# Substitutions in a nanobody against a FeoA-like protein

A glutamate sits beside an aspartate on a short loop of the target, a ferrous iron transporter FeoA-like domain-containing protein from Magnetospirillum. The strands next to this acidic loop carry valines, leucines and arginines. The binder is a 113-residue nanobody.

Target sequence: MTSLTPDLIQSRRSNQTVRAMPLAQAKIGNVLRVVALRGGGKEIEELAAAGFTPGRLCVVLSLLPGGATLIGLDERRLAIGSNVAAEIWVRLVAG

Starting design: DVQLQASGGGSVQAGGSLRLSCVASQNIDRFYYVGWYRQVPGSQRERVALIFLGETSYAGSVEGRFTISRDNAKNSIYLQMNNLKPEDSAVYYCRAITLGDYWGQGTQVTVSS

Computed backbone of the complex, before any changes:
């Protein structure tokens, strides 16, 4: 896992032109900013209700069997299935 | 196993300041979340301040008065508490998260009128 220090704030300023990508393409250790939750499924709605919303930072903690992505969001850990992760757009901030 | 040791609590008059410290038994670089919580008897533990991936967040009741910080070189997490009020009286707990989720033992803060 890369640095989780104040350099993250500086990197975010310098990377405003970084293109968004699906969460499904993220790698372990990526620090990501949520851009959009596309799609209308129940899983997307539950993630949004849990605070996984545009503008939030998260970190990829692990890639699980079956293709799910385990992410950290504040004090929570969320497992996001590959089909749902394809509907979530993020920007790489660090990692 | 990571141990967190909280200290710096005490008694102070309203308007005063205190600085809480939380020292980890291991390097804290890998903790993506650090925070301070407080609890009064009979109530649920309340999140007061946090740092997540370099971004800080505060409970509305303390915003502008409290400042969370971390010093990875000293394996320490701090809470600077200014302009203290009697309603800030509580036991304060530090928390740090990586794959494990670790809590300090608490330090008492008492603010008198």
């Amino acid at each position: 896992m890369t640095s989780l220090t104040p350099d993250l704030i500086q990197s975010r300023r310098s990377n405003q032109t970084v293109r968004a990508m699906p969460l499904a393409q993220a790698k372990i250790g990526n620090v990501l900013r949520v851009v959009a939750l596309r799609g209308g499924g129940k899983e997307i709605e539950e993630l949004a209700a849990a605070g996984f919303t545009p503008g939030r930072l998260c970190v990829v903690l692990s890639l699980l069997p079956g293709g799910a992505t385990l992410i950290g969001l504040d004090e929570r850990r969320l497992a996001i299935g590959s089909n749902v992760a394809a509907e979530i757009w993020v920007r790489l901030v660090a990692g | 196993d990571v141990q967190l040791q909280a200290s710096g609590g005490g008694s102070v008059q309203a308007g005063g300041s205190l600085r809480l410290s939380c020292v980890a038994s291991q390097n804290i670089d890998r903790f993506y979340y650090v925070g301070w919580y407080r609890q009064v008897p009979g109530s649920q533990r309340e999140r007061v301040a946090l740092i997540f991936l370099g971004e800080t967040s505060y409970a509305g009741s303390v915003e502008g008065r409290f400042t969370i910080s971390r010093d990875n070189a000293k394996n320490s997490i701090y809470l600077q508490m200014n302009n203290l009020k009697p309603e800030d009286s509580a036991v304060y707990y530090c928390r740090a998260i990586t794959l494990g989720d670790y809590w300090g033992q608490g330090t008492q803060v008492t603010v008198s009128s």

Numbering is sequential along each chain and follows no antibody scheme. Initially, binder residues Tyr32, Phe52 and Leu53 lie against the strands, while Tyr33, Arg47, Arg95 and Ile97 gather around the target's Glu75. The backbone of CDR3, the nanobody's third binding loop, hydrogen-bonds to target Arg77.

All structures and outcomes here come from computing and comparing models, with nothing measured. Each step modifies the working design, meaning the best so far.

## Step 1: L53F

Is L53F expected to increase the binder's affinity for the target?

No; a large decrease is expected. In CDR2, Leu53 nestles against target Val31, Leu57, Cys58 and Val59. With phenylalanine, the binder cannot be placed reliably. Both side chains are hydrophobic, so the larger, flatter ring may be a poor shape for this patch.

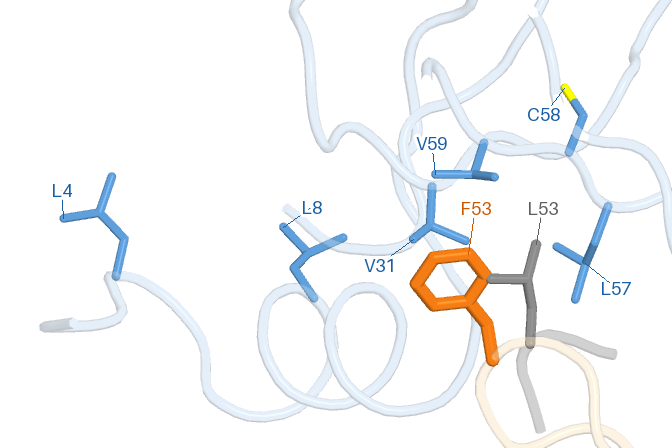
L53F is shown with the old side chain gray, the new one orange, and target residues including Val31, Leu57 and Val59 blue. The close-ups each come from a single predicted structure, whose polar contacts are dashed; the text goes by what most predictions agree on, which may be fewer bonds.

## Step 2: L99Y

What does L99Y do to the interaction with the target?

It loosens the predicted interaction. Tyr99 in CDR3 keeps leucine's backbone hydrogen bond to target Arg77, and also rests against target Leu61 and hydrogen-bonds to its backbone. However, binder Phe52 loses touch with target Gly72. Accommodating the ring may cost more than the new contacts return.

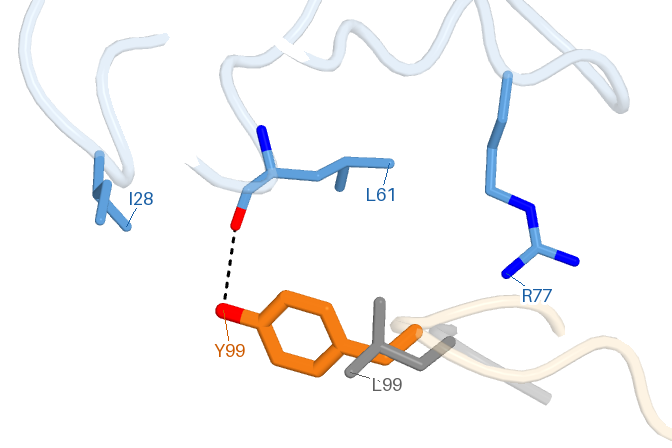
L99Y is shown with target Ile28, Leu61 and Arg77.

## Step 3: Y32S and L53Y

How does predicted affinity change with Y32S and L53Y?

It falls sharply, and no dependable binding arrangement emerges. Tyr32 in CDR1 ordinarily covers target Val59, Leu61 and Gly72, a surface serine is probably too small to span. L53Y meanwhile introduces a bulky ring at the adjoining hydrophobic patch. Either substitution, or both, could be responsible.

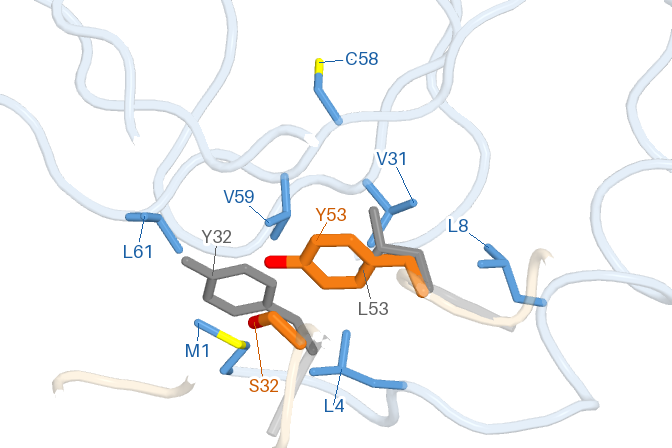
Y32S and L53Y are laid onto the earlier pose near target Val31, Val59 and Leu61.

## Step 4: Y33F and G54Y

Do Y33F and G54Y make this a weaker binder?

No, a stronger one is predicted, and both substitutions enter the working design. Phe33 lacks tyrosine's hydroxyl but still lies against target Asp74 and Glu75. Tyr54 grazes target Val31, Leu57 and Ala94, whereas glycine has no lasting contact.

Binder framework residue Tyr37 also gains a hydrogen bond to Glu75. The benefit could come from a better fit around the acidic loop, extra coverage of the strands, or both.

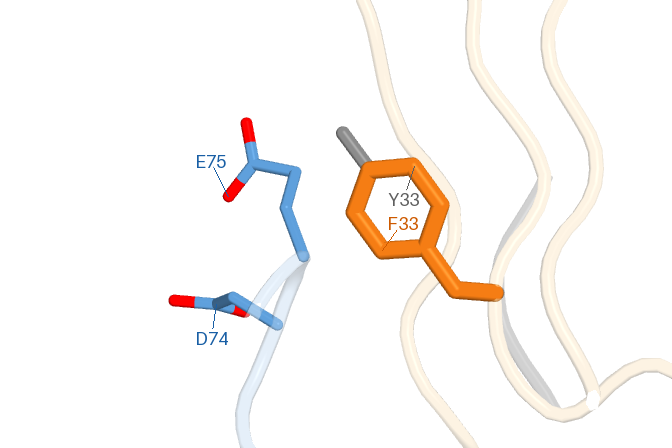
Y33F is shown beside target Asp74 and Glu75, with the old binder laid onto the new pose.

## Step 5: F33Y and F52L

Can the variant with F33Y and F52L out-bind the working design?

No, it is predicted to fall far short. The binder settles differently, with residue 33 leaving the acidic loop for target Val31 and Val59. Whereas Phe52 spans target Leu57, Gly72, Leu73 and Asp74, Leu52 meets Leu61 instead. This step alone cannot separate the two effects.

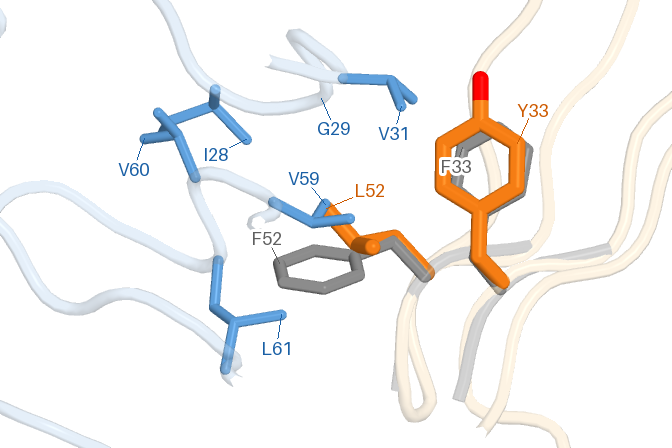
F33Y and F52L appear near target Val31, Val59 and Leu61, with the old binder laid onto the new pose.

## Step 6: F52N and G100W

Are F52N and G100W expected to increase affinity?

No; a steep decrease is expected, and the binder's placement becomes uncertain. Asparagine puts a small polar group where Phe52 bridges the target's strands and loop. Tryptophan adds bulk where flexible Gly100 only brushes target Arg77. Lost packing and crowding are both plausible causes.

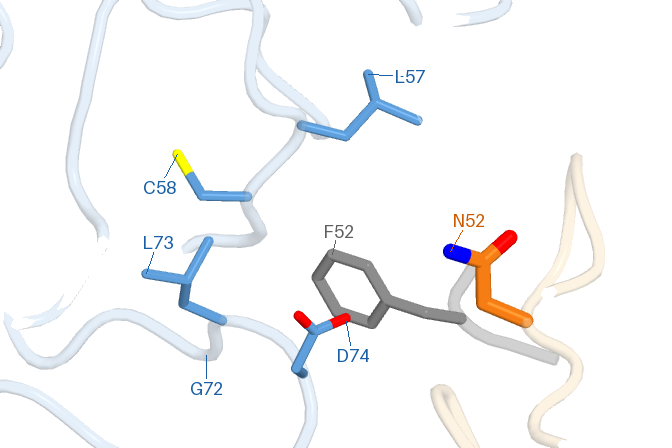
F52N is laid onto the earlier pose beside target Leu57, Gly72, Leu73 and Asp74.

## Step 7: F33D and Y58L

What do F33D and Y58L do to the interaction?

They greatly loosen the modelled interaction, leaving no trustworthy picture of the complex. Aspartate brings a negative charge to where Phe33 meets target Asp74 and Glu75, so repulsion is plausible. Binder Tyr58 has no consistent target contact, but replacing it could affect the nanobody's own structure.

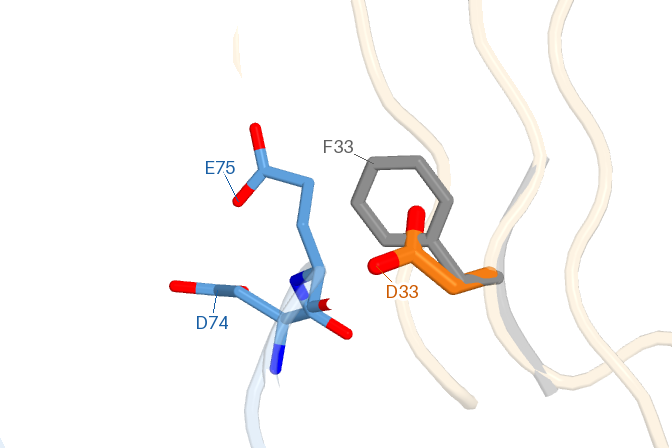
F33D is laid onto the earlier pose beside target Asp74 and Glu75.

## Step 8: Y32L

What change in predicted affinity results from Y32L?

Predicted affinity drops steeply. Tyr32 lies across target Val59, Leu61 and Gly72, while the leucine variant finds no convincing position on the target. Hydrophobicity alone appears insufficient here, and tyrosine's broad ring, its hydroxyl, or both may matter.

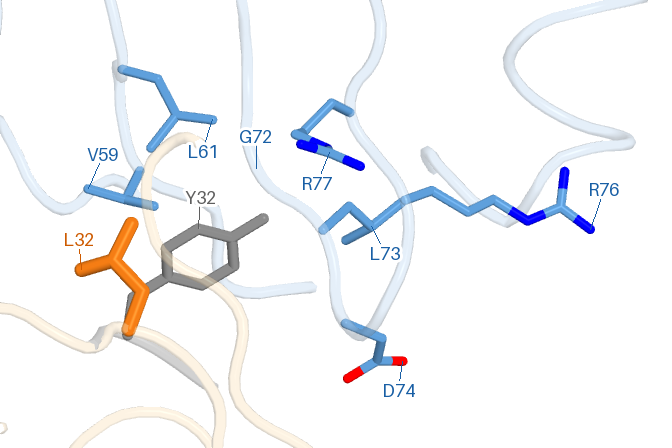
Y32L is laid onto the earlier pose near target Val59, Leu61 and Gly72.

## Step 9: R95Y

Does R95Y make this a weaker binder?

Yes, it is predicted to be much weaker. Arg95 in CDR3 rests against target Glu75, but Tyr95 meets target Val31 in a different binding arrangement. Losing a positive side chain beside the acidic loop may remove something that orients the nanobody.

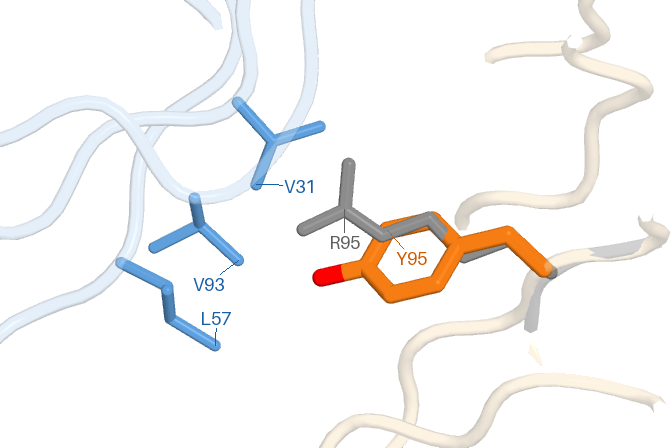
R95Y appears near target Val31, Leu57 and Val93, with the old binder laid onto the new pose.

## Step 10: L99F

Can the L99F variant out-bind the working design?

No, its computed binding is far weaker. In the current working design, Leu99 touches target Leu61 and makes a backbone hydrogen bond to target Arg77. Phe99 does the same, so the contacts do not explain the loss. Together with L99Y, the result suggests that aromatic rings suit this position poorly.

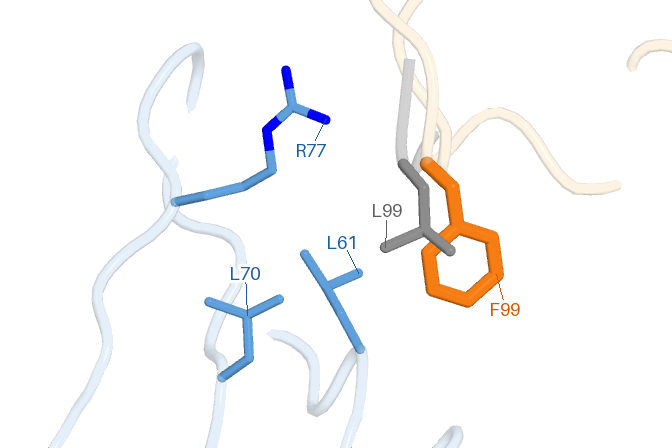
L99F is shown with target Leu61, Leu70 and Arg77.

## Step 11: Y54M

Is Y54M expected to increase affinity?

Yes, an increase is expected, and Met54 joins Phe33 in the working design. Tyr54 only skims the target, whereas methionine settles against target Val31 and Leu57. Its flexible, nonpolar chain probably follows these branched side chains more closely than a rigid ring can. Binder Tyr32 also gains a hydrogen bond to the backbone of target Asp74.

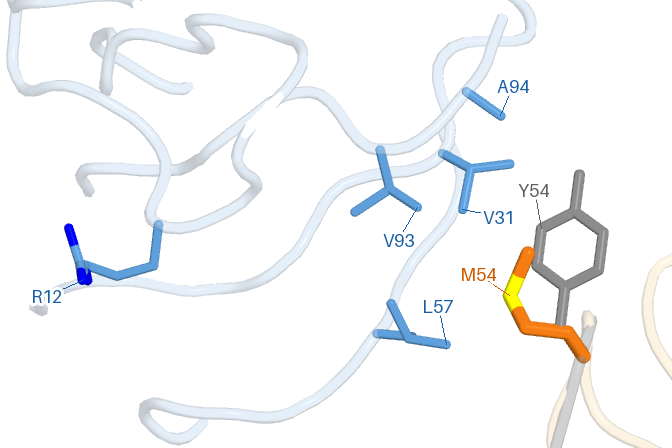
Y54M is shown with target residues including Val31, Leu57 and Ala94.

## Step 12: F52L

What does F52L alone do to the interaction?

It loosens the predicted interaction greatly. Phe52 reaches target Leu57, Gly72, Leu73 and Asp74, but leucine retains only Asp74. Binder Met54 also shifts from target Val31 to Val93. The ring seems to provide the breadth needed to cover strands and loop together.

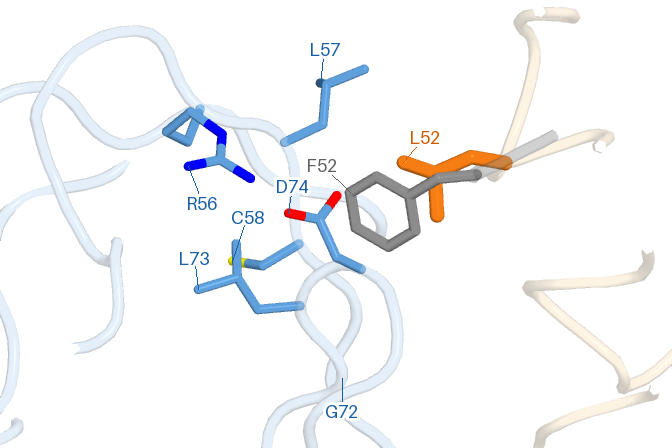
F52L is shown with target residues including Leu57, Gly72, Leu73 and Asp74.

## Step 13: R95N

How does predicted affinity respond to R95N?

It falls a long way. Short, neutral asparagine loses arginine's contact with target Glu75 and finds no lasting replacement. Binder Leu99 also parts from target Leu61, suggesting that arginine's reach or charge helps seat the rest of CDR3.

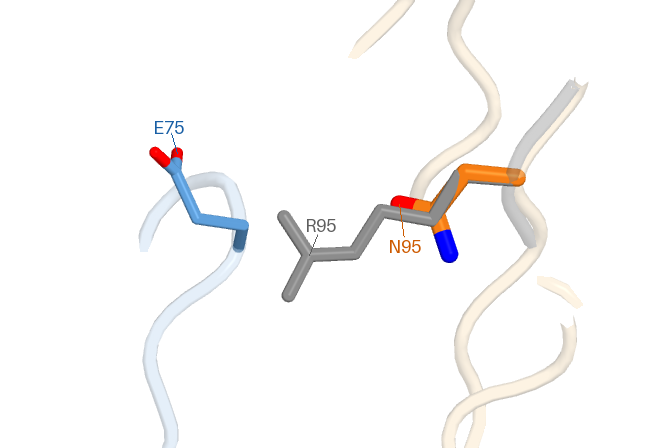
R95N is shown beside target Glu75.

## Step 14: R95Y

With Met54 now present, does R95Y make this a weaker binder?

Yes, much weaker binding is again predicted. As in step 9, the nanobody repositions, and residue 95 trades target Glu75 for Val31. Closer packing at position 54 apparently cannot make up for the missing arginine.

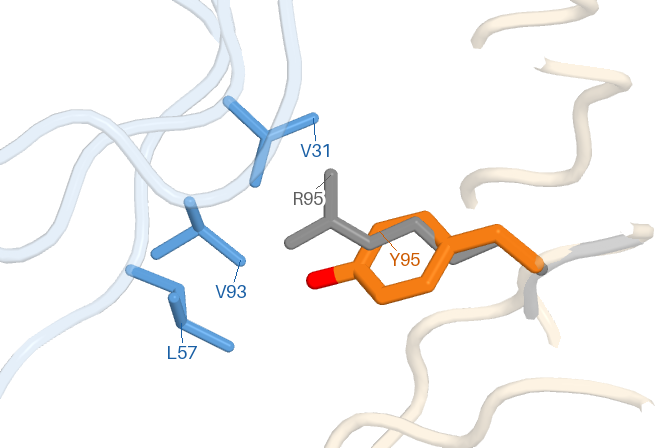
R95Y is shown with target Val31, Leu57 and Val93, with the old binder laid onto the new pose.

## Step 15: F33Y and T98S

Can the variant with F33Y and T98S out-bind the working design?

No, it is predicted to fall short. Residue 33 still lies against target Asp74 and Glu75, and Ser98, like threonine, only grazes target Leu61 and Arg77. These contacts do not reveal whether the added hydroxyl at 33, the missing methyl at 98, or both cause the decline.

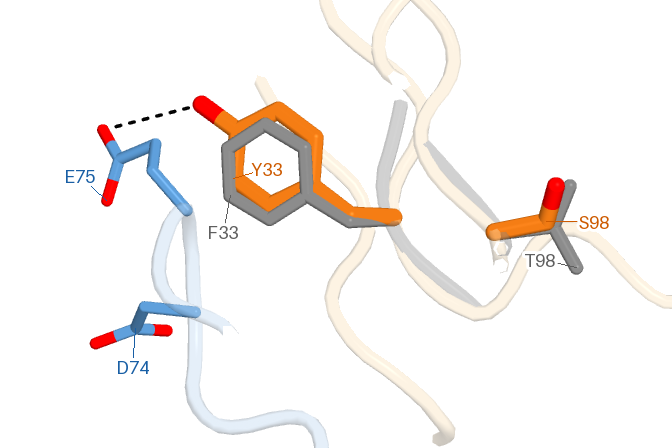
F33Y and T98S are shown with target Asp74 and Glu75.

## Step 16: F33I

Is F33I expected to increase affinity?

No; a large decrease is expected. Isoleucine still meets target Asp74 and Glu75, but contacts shift elsewhere. Binder Leu50 now touches Glu75, Arg95 exchanges packing against that glutamate for a salt bridge, and Thr98 gains a backbone hydrogen bond to target Arg77.

Meanwhile, binder Tyr32 loses its hydrogen bond to the Asp74 backbone, and Met54 leaves target Val31. A branched side chain in place of a flat ring may unsettle the overall fit despite the added contacts.

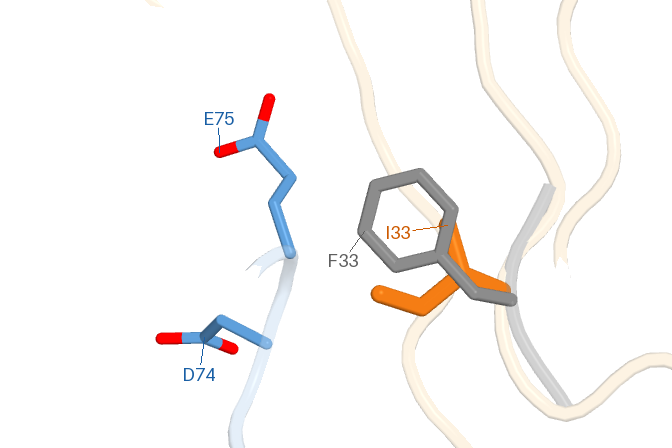
F33I appears beside target Asp74 and Glu75, with the old binder laid onto the new pose.

## The resulting design

The best design overall comes from step 11 and carries Y33F and G54M relative to the start. Its interface is modelled confidently, and it is predicted to bind more strongly than the starting design.

Final sequence: DVQLQASGGGSVQAGGSLRLSCVASQNIDRFYFVGWYRQVPGSQRERVALIFLMETSYAGSVEGRFTISRDNAKNSIYLQMNNLKPEDSAVYYCRAITLGDYWGQGTQVTVSS

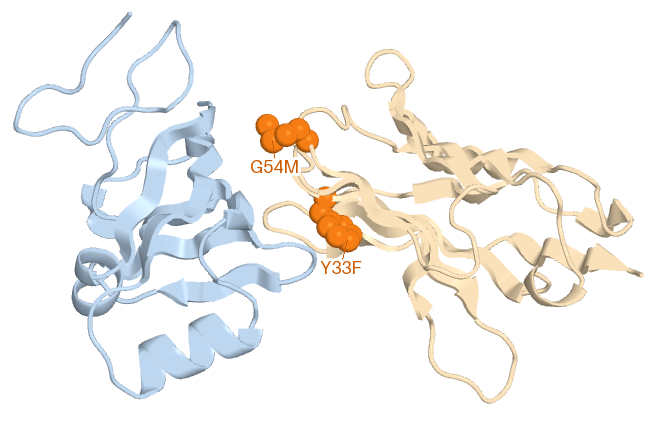
The final complex shows the target in pale blue and the binder in pale orange, with the changed side chains, Phe33 and Met54, as orange spheres.

## What this target wants from a binder

Over the target's strands, the predictions favor closely fitted hydrophobic side chains: leucine at binder position 53 and methionine at 54 against target Val31 and Leu57, and leucine at 99 against target Leu61. They favor broad rings at 52 and 32, with Tyr32 in the final model also hydrogen-bonding to the backbone of target Asp74 and Arg76.

Around target Glu75, they favor phenylalanine at binder position 33 and a long, positive arginine at 95. The binder's Tyr37 hydrogen bond, Arg47 salt bridge and Ile97 packing complete this cluster, although no step varies those positions.

The predictions argue against aromatic rings at binder positions 53 and 99, aliphatic replacements for the rings at 32, 33 and 52, and neutral replacements for Arg95. A negative charge facing the acidic loop also looks unfavorable, though that evidence comes only from a paired substitution.